Researcher: The target is a PAS domain S-box protein from Nostocales, possibly a single domain of it: MCLELEPSQNILQSGQNQTLKSVKIDAKILQSLQLMLRGDRVAFVELIECYLTETPRLVQDISTAITTQDAQTLLNTAHQLKSSSASVGAIALAQLCKVLEAQGCSSKLENSLELISQLYQEYEQVKTALEKELAKEIP

The starting nanobody is: EVQLVESGGGVVQPGGSLRLSCVASRIDISDEAMAWYRQTPGNQRDWLATILELGYKIYADSVKGRFTVSRDNAKNTVYLQMNSLRPEDTALYYCRDLLKDYWGQGTLVTVSS

Predicted starting complex, target first:
């Protein structure tokens, strides 16, 4: 079962100078998470692995909700992925989920189809970045 | 009322460059997710690039490496820098506020010799 953590209170200013690099994980948030866990490497690895295990399903559910015009599922699932992505420092993905959440609130999903490709592209970069962070925890 | 006004379109030779501007009024783009699209006659609008609230950028594969989206919050303006232009880039280009679903009227780019 994945632990649900409150987002760091300092998410809001992390990405302003990242235009030249596609930085997908906010290092300050990830460091804050590690500090919150008191340096417990096993807990940190487990939390990130839980995110990586759960997120493909959420991404698939969002994609399916868009293609089937299911605004309520889109709203609920995007909200969930927004929260979990913010918690692991995946701020660009969390911001994309904020857009998807707004689309679900409007119930006008025909303009949301191209957001599926944006979502998959961003998640793949987040996954790669988090896997690199996990590799740092292996001797 | 919110308005998004694109400009900077024109005629350019293949291999050339253009910078499009999207000036917003009655909305502060620093708090918005903004995107660029293009449309050719008889086709749906194609997404090109997105700049998110905190400045993160996402690009369609078709323009990655050639186009750059940017934002100047002081001028309330979003830019699309287009390099290495090709005839297939000929289209009407639109900016969009993704959160509030506002669209501009578009600016025409023609790439021909």
């Amino acid at each position: 079962m994945c632990l649900e953590l409150e987002p760091s209170q300092n998410i809001l200013q992390s990405g302003q100078n990242q235009t030249l690099k596609s930085v997908k994980i906010d290092a300050k948030i990830l460091q804050s998470l590690q500090l919150m866990l008191r340096g417990d490497r096993v807990a940190f690895v487990e939390l990130i692995e839980c995110y990586l295990t759960e997120t493909p399903r959420l991404v698939q559910d969002i994609s399916t909700a868009i293609t089937t015009q299911d605004a309520q599922t889109l709203l609920n699932t995007a909200h969930q992925l927004k929260s979990s992505s913010a918690s692991v420092g995946a701020i660009a993905l969390a911001q994309l989920c904020k857009v998807l959440e707004a689309q679900g609130c409007s119930s006008k999903l025909e303009n949301s189809l191209e957001l599926i490709s944006q979502l998959y592209q961003e998640y793949e970069q987040v996954k790669t970045a988090l896997e690199k962070e996990l590799a740092k925890e292996i001797p | 009322e919110v308005q998004l006004v694109e400009s900077g379109g024109g005629v350019v030779q293949p291999g050339g460059s253009l910078r499009l501007s999207c000036v917003a009024s009655r909305i502060d783009i620093s708090d918005e997710a903004m995107a660029w699209y293009r449309q050719t006659p008889g086709n749906q609008r194609d997404w090109l690039a997105t700049i998110l609230e905190l400045g993160y950028k996402i690009y369609a594969d078709s323009v990655k490496g050639r186009f750059t989206v940017s934002r100047d919050n002081a001028k309330n303006t979003v830019y699309l820098q287009m390099n290495s232009l090709r005839p297939e880039d000929t289209a009407l280009y639109y900016c969009r506020d993704l959160l509030k679903d506002y669209w501009g009227q578009g600016t025409l780019v023609t790439v021909s010799s």

Where do they meet?

Modeller: All structures and binding outcomes here are computed, not measured. With each chain numbered sequentially, the site is mainly helical, spanning target Ile91 to Gln103 and Asn111 to Gln125. The binder's CDR2 covers target Ile91, Ala92 and Gln95, its CDR3 covers Val99, and its framework meets Glu114 and Gln118.

Researcher: What does p.Tyr56Gly do to the binder?

Modeller: Tyr56 in CDR2 rests against target Ile91 and Ala92. Computed binding goes down, and no reliable pose emerges. Glycine probably leaves that nonpolar patch uncovered and loosens the loop.

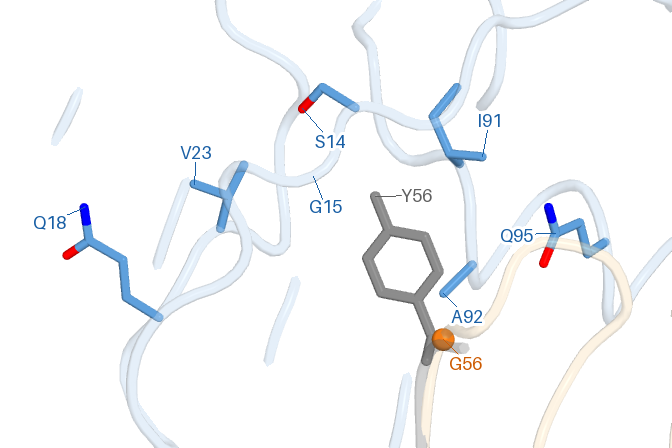
Binder p.Tyr56Gly near target Ile91 and Ala92, with the old side chain gray, the new residue orange and target residues blue. In every panel, a dashed line is a polar contact in that particular model; some don't hold up in repeat predictions, and the text doesn't count them.

Researcher: And p.Leu52Ile with p.Ile58Tyr?

Modeller: In CDR2, Leu52 lies against target Ala92 and Gln95, while Ile58 grazes target Leu96, Gln118 and Glu122. Predicted affinity decreases sharply, with no dependable pose. Branching near the backbone at 52 or extra bulk at 58 might spoil the fit, but their effects cannot be separated.

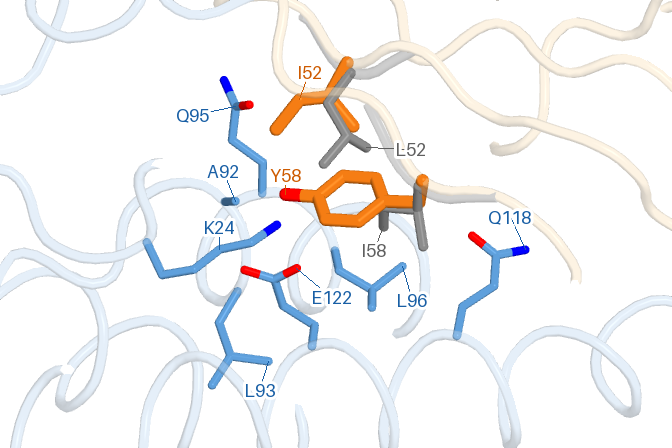
Binder p.Leu52Ile and p.Ile58Tyr, overlaid on the earlier pose, near target Ala92, Gln95 and Glu122.

Researcher: What about p.Ile58Ser with p.Arg96Ile?

Modeller: Ile58 makes only those glancing contacts, whereas Arg96 in CDR3 forms a salt bridge with target Glu114. The modelled interaction gets much weaker, and the binder's placement is uncertain. Isoleucine cannot replace arginine's polar contacts, although the serine may also contribute.

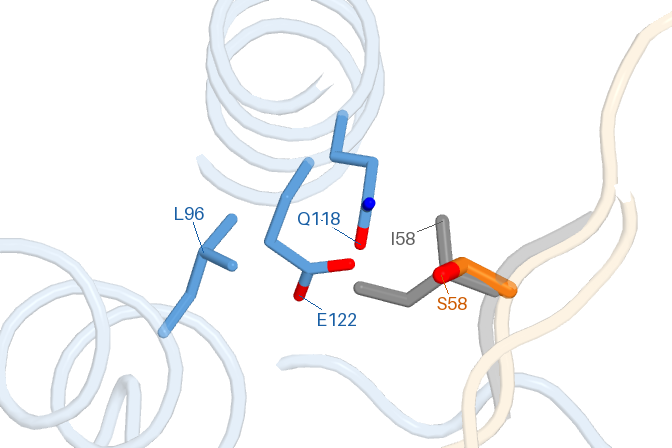
Binder p.Ile58Ser, overlaid on the earlier pose, near target Leu96, Gln118 and Glu122.

Researcher: How does p.Leu98His fare?

Modeller: Leu98 in CDR3 contacts target Val99 and makes a backbone hydrogen bond to target Gln103. Computed binding goes down steeply. Without a trustworthy pose, I can only suggest that a rigid ring fits this space poorly.

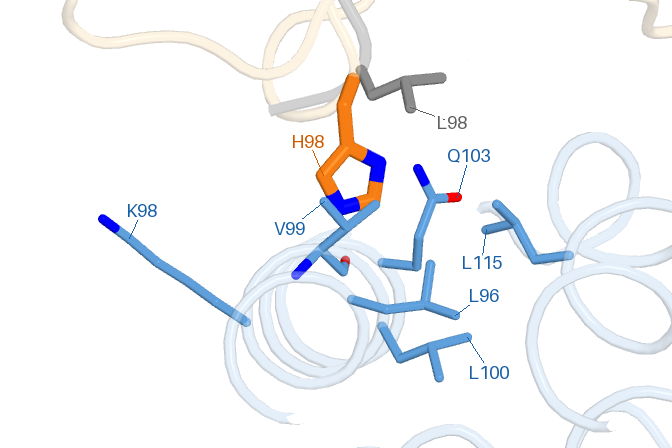
Binder p.Leu98His, overlaid on the earlier pose, near target Val99, Gln103 and Leu115.

Researcher: And next door, p.Leu99Tyr?

Modeller: Leu99 sits against target Lys98 and Val99. Predicted affinity increases, so this variant replaces the starting design as the current lead. Tyrosine keeps both contacts, and binder Arg96 gains a hydrogen bond to the backbone of target Asn111. The broader ring may cover the helix surface better.

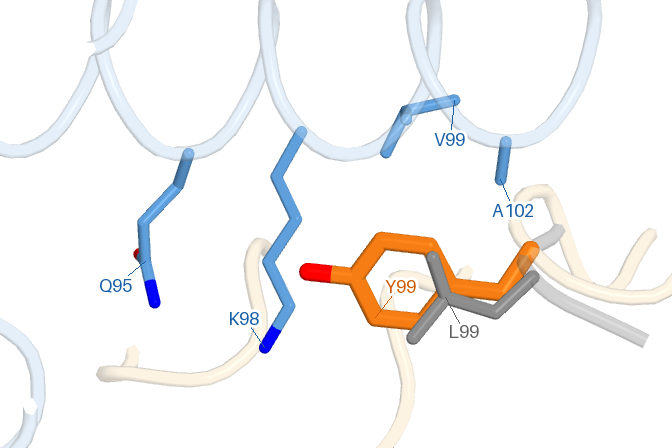
Binder p.Leu99Tyr beside target Lys98, Val99 and Ala102.

Researcher: What happens with p.Leu52Glu and p.Leu54Ala?

Modeller: Leu52 covers target Ala92 and Gln95. Leu54, also in CDR2, touches target Leu12 and Gln95, with a backbone hydrogen bond to the latter. The modelled interaction gets far weaker, leaving no clear pose. Losing nonpolar packing from both leucines is a plausible cause.

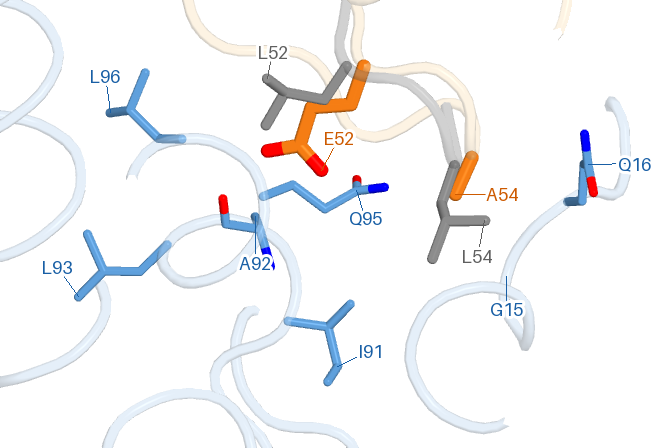
Binder p.Leu52Glu and p.Leu54Ala, overlaid on the earlier pose, near target Ala92 and Gln95.

Researcher: What about p.Arg96His?

Modeller: Arg96 pairs with target Glu114 and hydrogen bonds to the target's Asn111 backbone. There is a large decrease in predicted affinity, and no convincing pose. Histidine, shorter and mostly neutral, probably cannot span those partners.

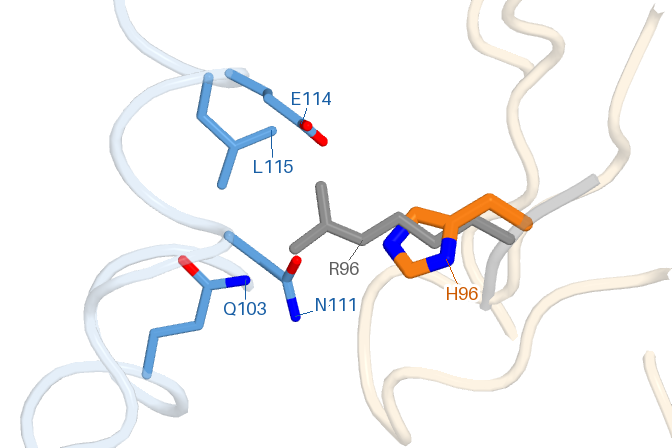
Binder p.Arg96His near target Asn111 and Glu114.

Researcher: And p.Tyr56Trp?

Modeller: Tyr56 covers target Ile91 and Ala92. With tryptophan, computed binding goes down. The larger ring keeps both contacts and adds target Val23 and Lys24, so the contacts do not explain the loss.

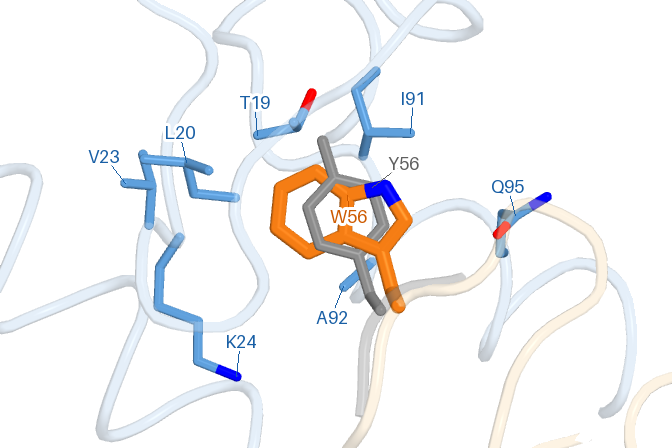
Binder p.Tyr56Trp among target Val23, Lys24, Ile91 and Ala92.

Researcher: What does p.Leu52Ala do?

Modeller: It trims the side chain lying against target Ala92 and Gln95. The modelled interaction gets much weaker, and the binder cannot be placed reliably. This substitution isolates position 52 and suggests that it needs nonpolar bulk.

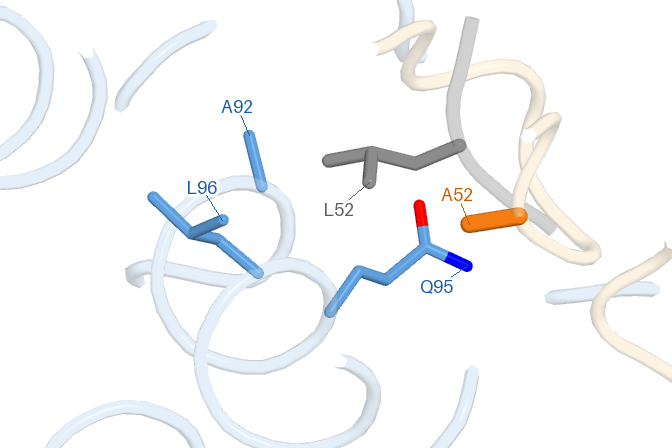
Binder p.Leu52Ala near target Ala92, Gln95 and Leu96.

Researcher: How about p.Leu52Phe with p.Tyr59His?

Modeller: Leu52 has those same partners, and Tyr59 in CDR2 makes a backbone hydrogen bond to target Gln121. Computed binding goes up, and both substitutions join Tyr99 in the current lead. Phe52 lies across target Gln95, Leu96 and Val99, while His59 keeps the backbone bond. Binder Tyr37 and Asp61 pick up hydrogen bonds to target Glu114 and Gln121 respectively, and binder Leu54 loses its own. The phenyl ring plausibly fills the nonpolar surface better, but neither substitution can take sole credit.

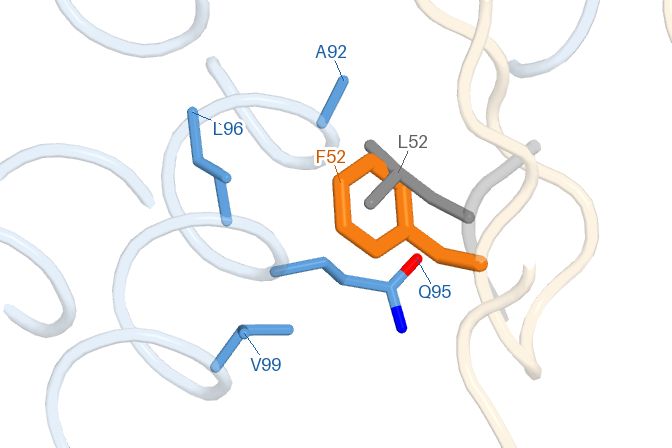
Binder p.Leu52Phe beside target Gln95, Leu96 and Val99.

Researcher: And p.Lys57Trp?

Modeller: Lys57 in CDR2 just brushes target Lys21 and Lys24. The modelled interaction gets stronger, so the current lead takes on Trp57. The ring only skims target Gln18, Leu20 and Lys24. Binder Tyr37 gains a hydrogen bond to target Gln118 and binder Phe52 reaches target Ala92, while some contacts with target Gln121 and Gln125 disappear. Removing a positive charge near the target's lysines may be what helps.

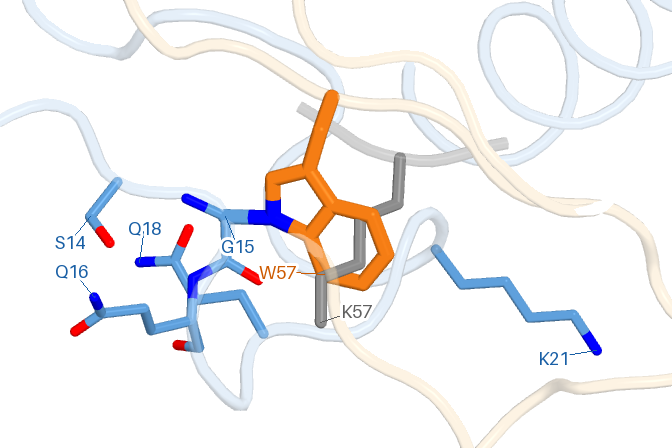
Binder p.Lys57Trp near target Gln18 and Lys21.

Researcher: What happens with p.Leu54Glu?

Modeller: Leu54 now leans only on target Gln95. Predicted affinity decreases greatly, and the pose is unresolved. In this background, glutamate may not repay the lost packing and the cost of partly burying a charge.

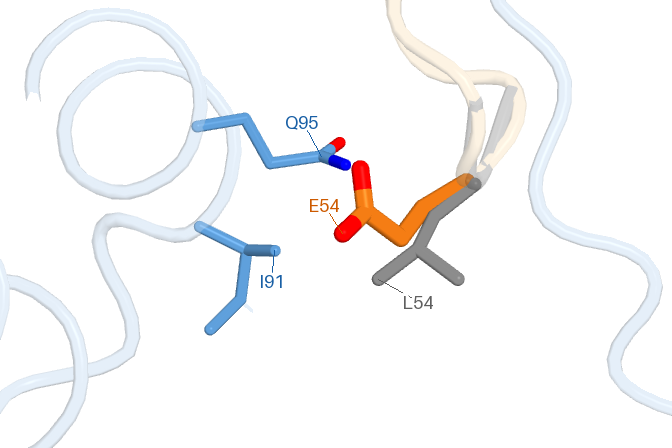
Binder p.Leu54Glu, overlaid on the earlier pose, near target Ile91 and Gln95.

Researcher: And p.Ala33Thr, p.Tyr56His and p.Leu98Thr together?

Modeller: Ala33 in CDR1 grazes target Val99. Tyr56 contacts target Gln13, Ile91 and Ala92 and hydrogen bonds to Asp26. Binder Leu98 meets target Val99 and Leu115 and keeps its backbone bond to Gln103. Computed binding goes down heavily, with no credible pose. Smaller, more polar residues at 56 and 98 could cost packing, though any of the three may be responsible.

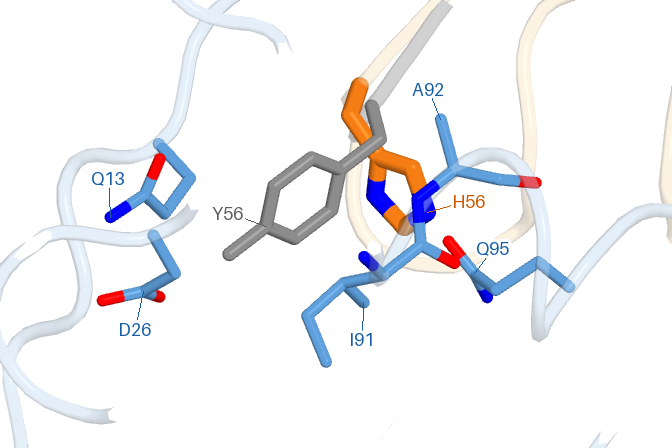
Binder p.Tyr56His, overlaid on the earlier pose, near target Asp26, Ile91 and Ala92.

Researcher: What about p.Leu54Glu, p.Leu98Glu and p.Asp101Ser?

Modeller: Leu54 touches target Gln95, and Leu98 meets target Val99, Gln103 and Leu115. Asp101 in CDR3 touches and hydrogen bonds to target Asn111. Predicted affinity increases, and all three enter the current lead.

Glu54 hydrogen bonds to target Gln95. Glu98 retains target Gln103 and Leu115 and adds a hydrogen bond to Gln118, while binder Ser101 still touches target Asn111. Binder His59 and Tyr99 gain backbone bonds to target Gln125 and Gln103 respectively. Binder Arg96 trades its salt bridge for packing against target Glu114, and some packing on target Ala92 and Lys98 is lost. Glutamine amides are good donors for glutamate, which may explain the gain. Since p.Leu54Glu alone does so poorly, its companions appear to offset or accommodate it.

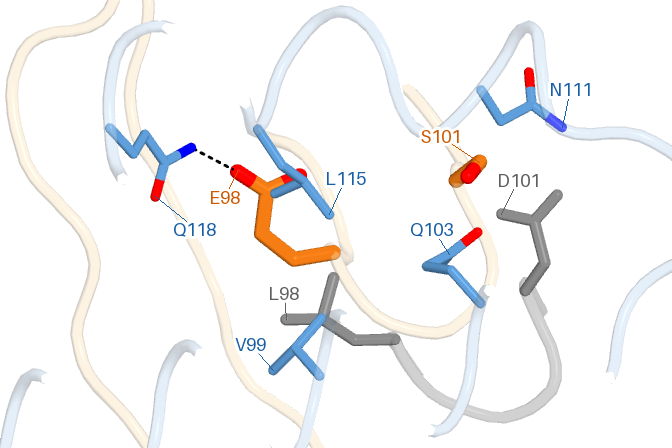
Binder p.Leu98Glu and p.Asp101Ser near target Gln103, Asn111, Leu115 and Gln118.

Researcher: How does p.Phe52Ala with p.Glu98Val fare?

Modeller: Phe52 covers target Gln95, Leu96 and Val99, and Glu98 engages target Gln103, Leu115 and Gln118. The modelled interaction gets far weaker, without a reliable pose. Alanine probably leaves a gap, as before, and valine's side chain cannot hydrogen bond, so both may contribute.

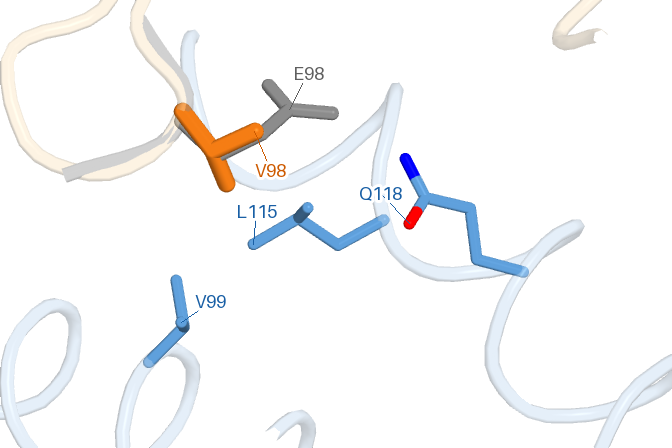
Binder p.Glu98Val, overlaid on the earlier pose, near target Val99, Leu115 and Gln118.

Researcher: And p.Tyr56Phe with p.Arg96Gln?

Modeller: Tyr56 hydrogen bonds to target Asp26 and lies over Ile91, Ala92 and Gln95. Binder Arg96 reaches target Glu114 and the Asn111 backbone. Computed binding goes down sharply. The pose shifts, Phe56 touches only target Ile91, and Gln96 finds no lasting partner. Binder Trp57 loses contact with target Ser22, and the backbone bonds from binder His59 and Tyr99 vanish. The hydroxyl and the long arginine may both help set the pose.

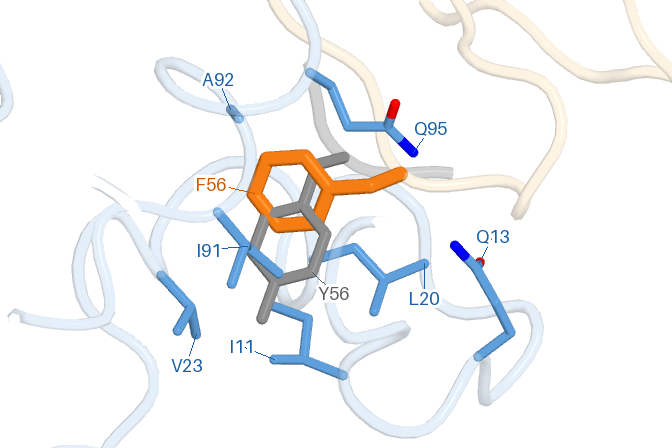
Binder p.Tyr56Phe near target Ile91, Ala92 and Gln95.

Researcher: Which design is best overall?

Modeller: The current lead, carrying p.Leu52Phe, p.Leu54Glu, p.Lys57Trp, p.Tyr59His, p.Leu98Glu, p.Leu99Tyr and p.Asp101Ser. Its predicted affinity is far above the start's, and its interface is modelled with confidence. Its sequence is: EVQLVESGGGVVQPGGSLRLSCVASRIDISDEAMAWYRQTPGNQRDWLATIFEEGYWIHADSVKGRFTVSRDNAKNTVYLQMNSLRPEDTALYYCRDEYKSYWGQGTLVTVSS

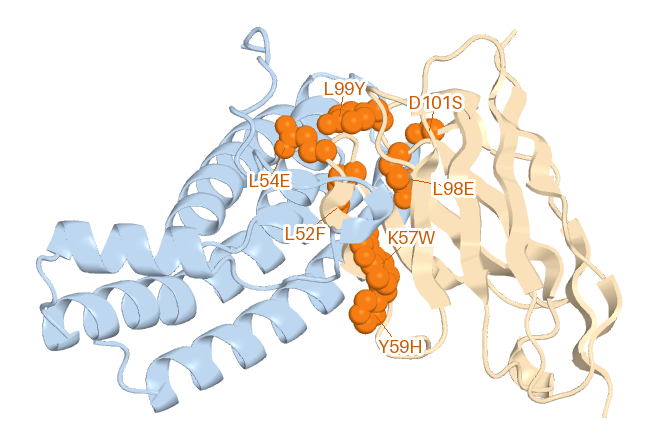
The whole final complex, with the target pale blue, the binder pale orange and side chains that differ from the start as orange spheres.

Researcher: So what does this target want from a binder?

Modeller: The predictions favor aromatic cover of the helix surface: binder Phe52 over target Gln95, Leu96 and Val99, binder Tyr99 over target Val99 and Ala102, and binder Tyr56 over target Ile91 and Ala92, within bonding reach of Asp26. They also prefer tryptophan to lysine at 57, beside the target's lysine-bearing loop.

Around that, they favor polar partners. Binder Arg96 spans target Asn111 and Glu114, binder Glu53 pairs with target Lys98, and binder Tyr37, Thr50 and Glu98 hydrogen bond to target Gln118. The glutamates at 54 and 98 are supported only as a set with Ser101.

The predictions argue against alanine at 52, glycine or tryptophan at 56, histidine at 96 or 98, and glutamate at 54 on its own.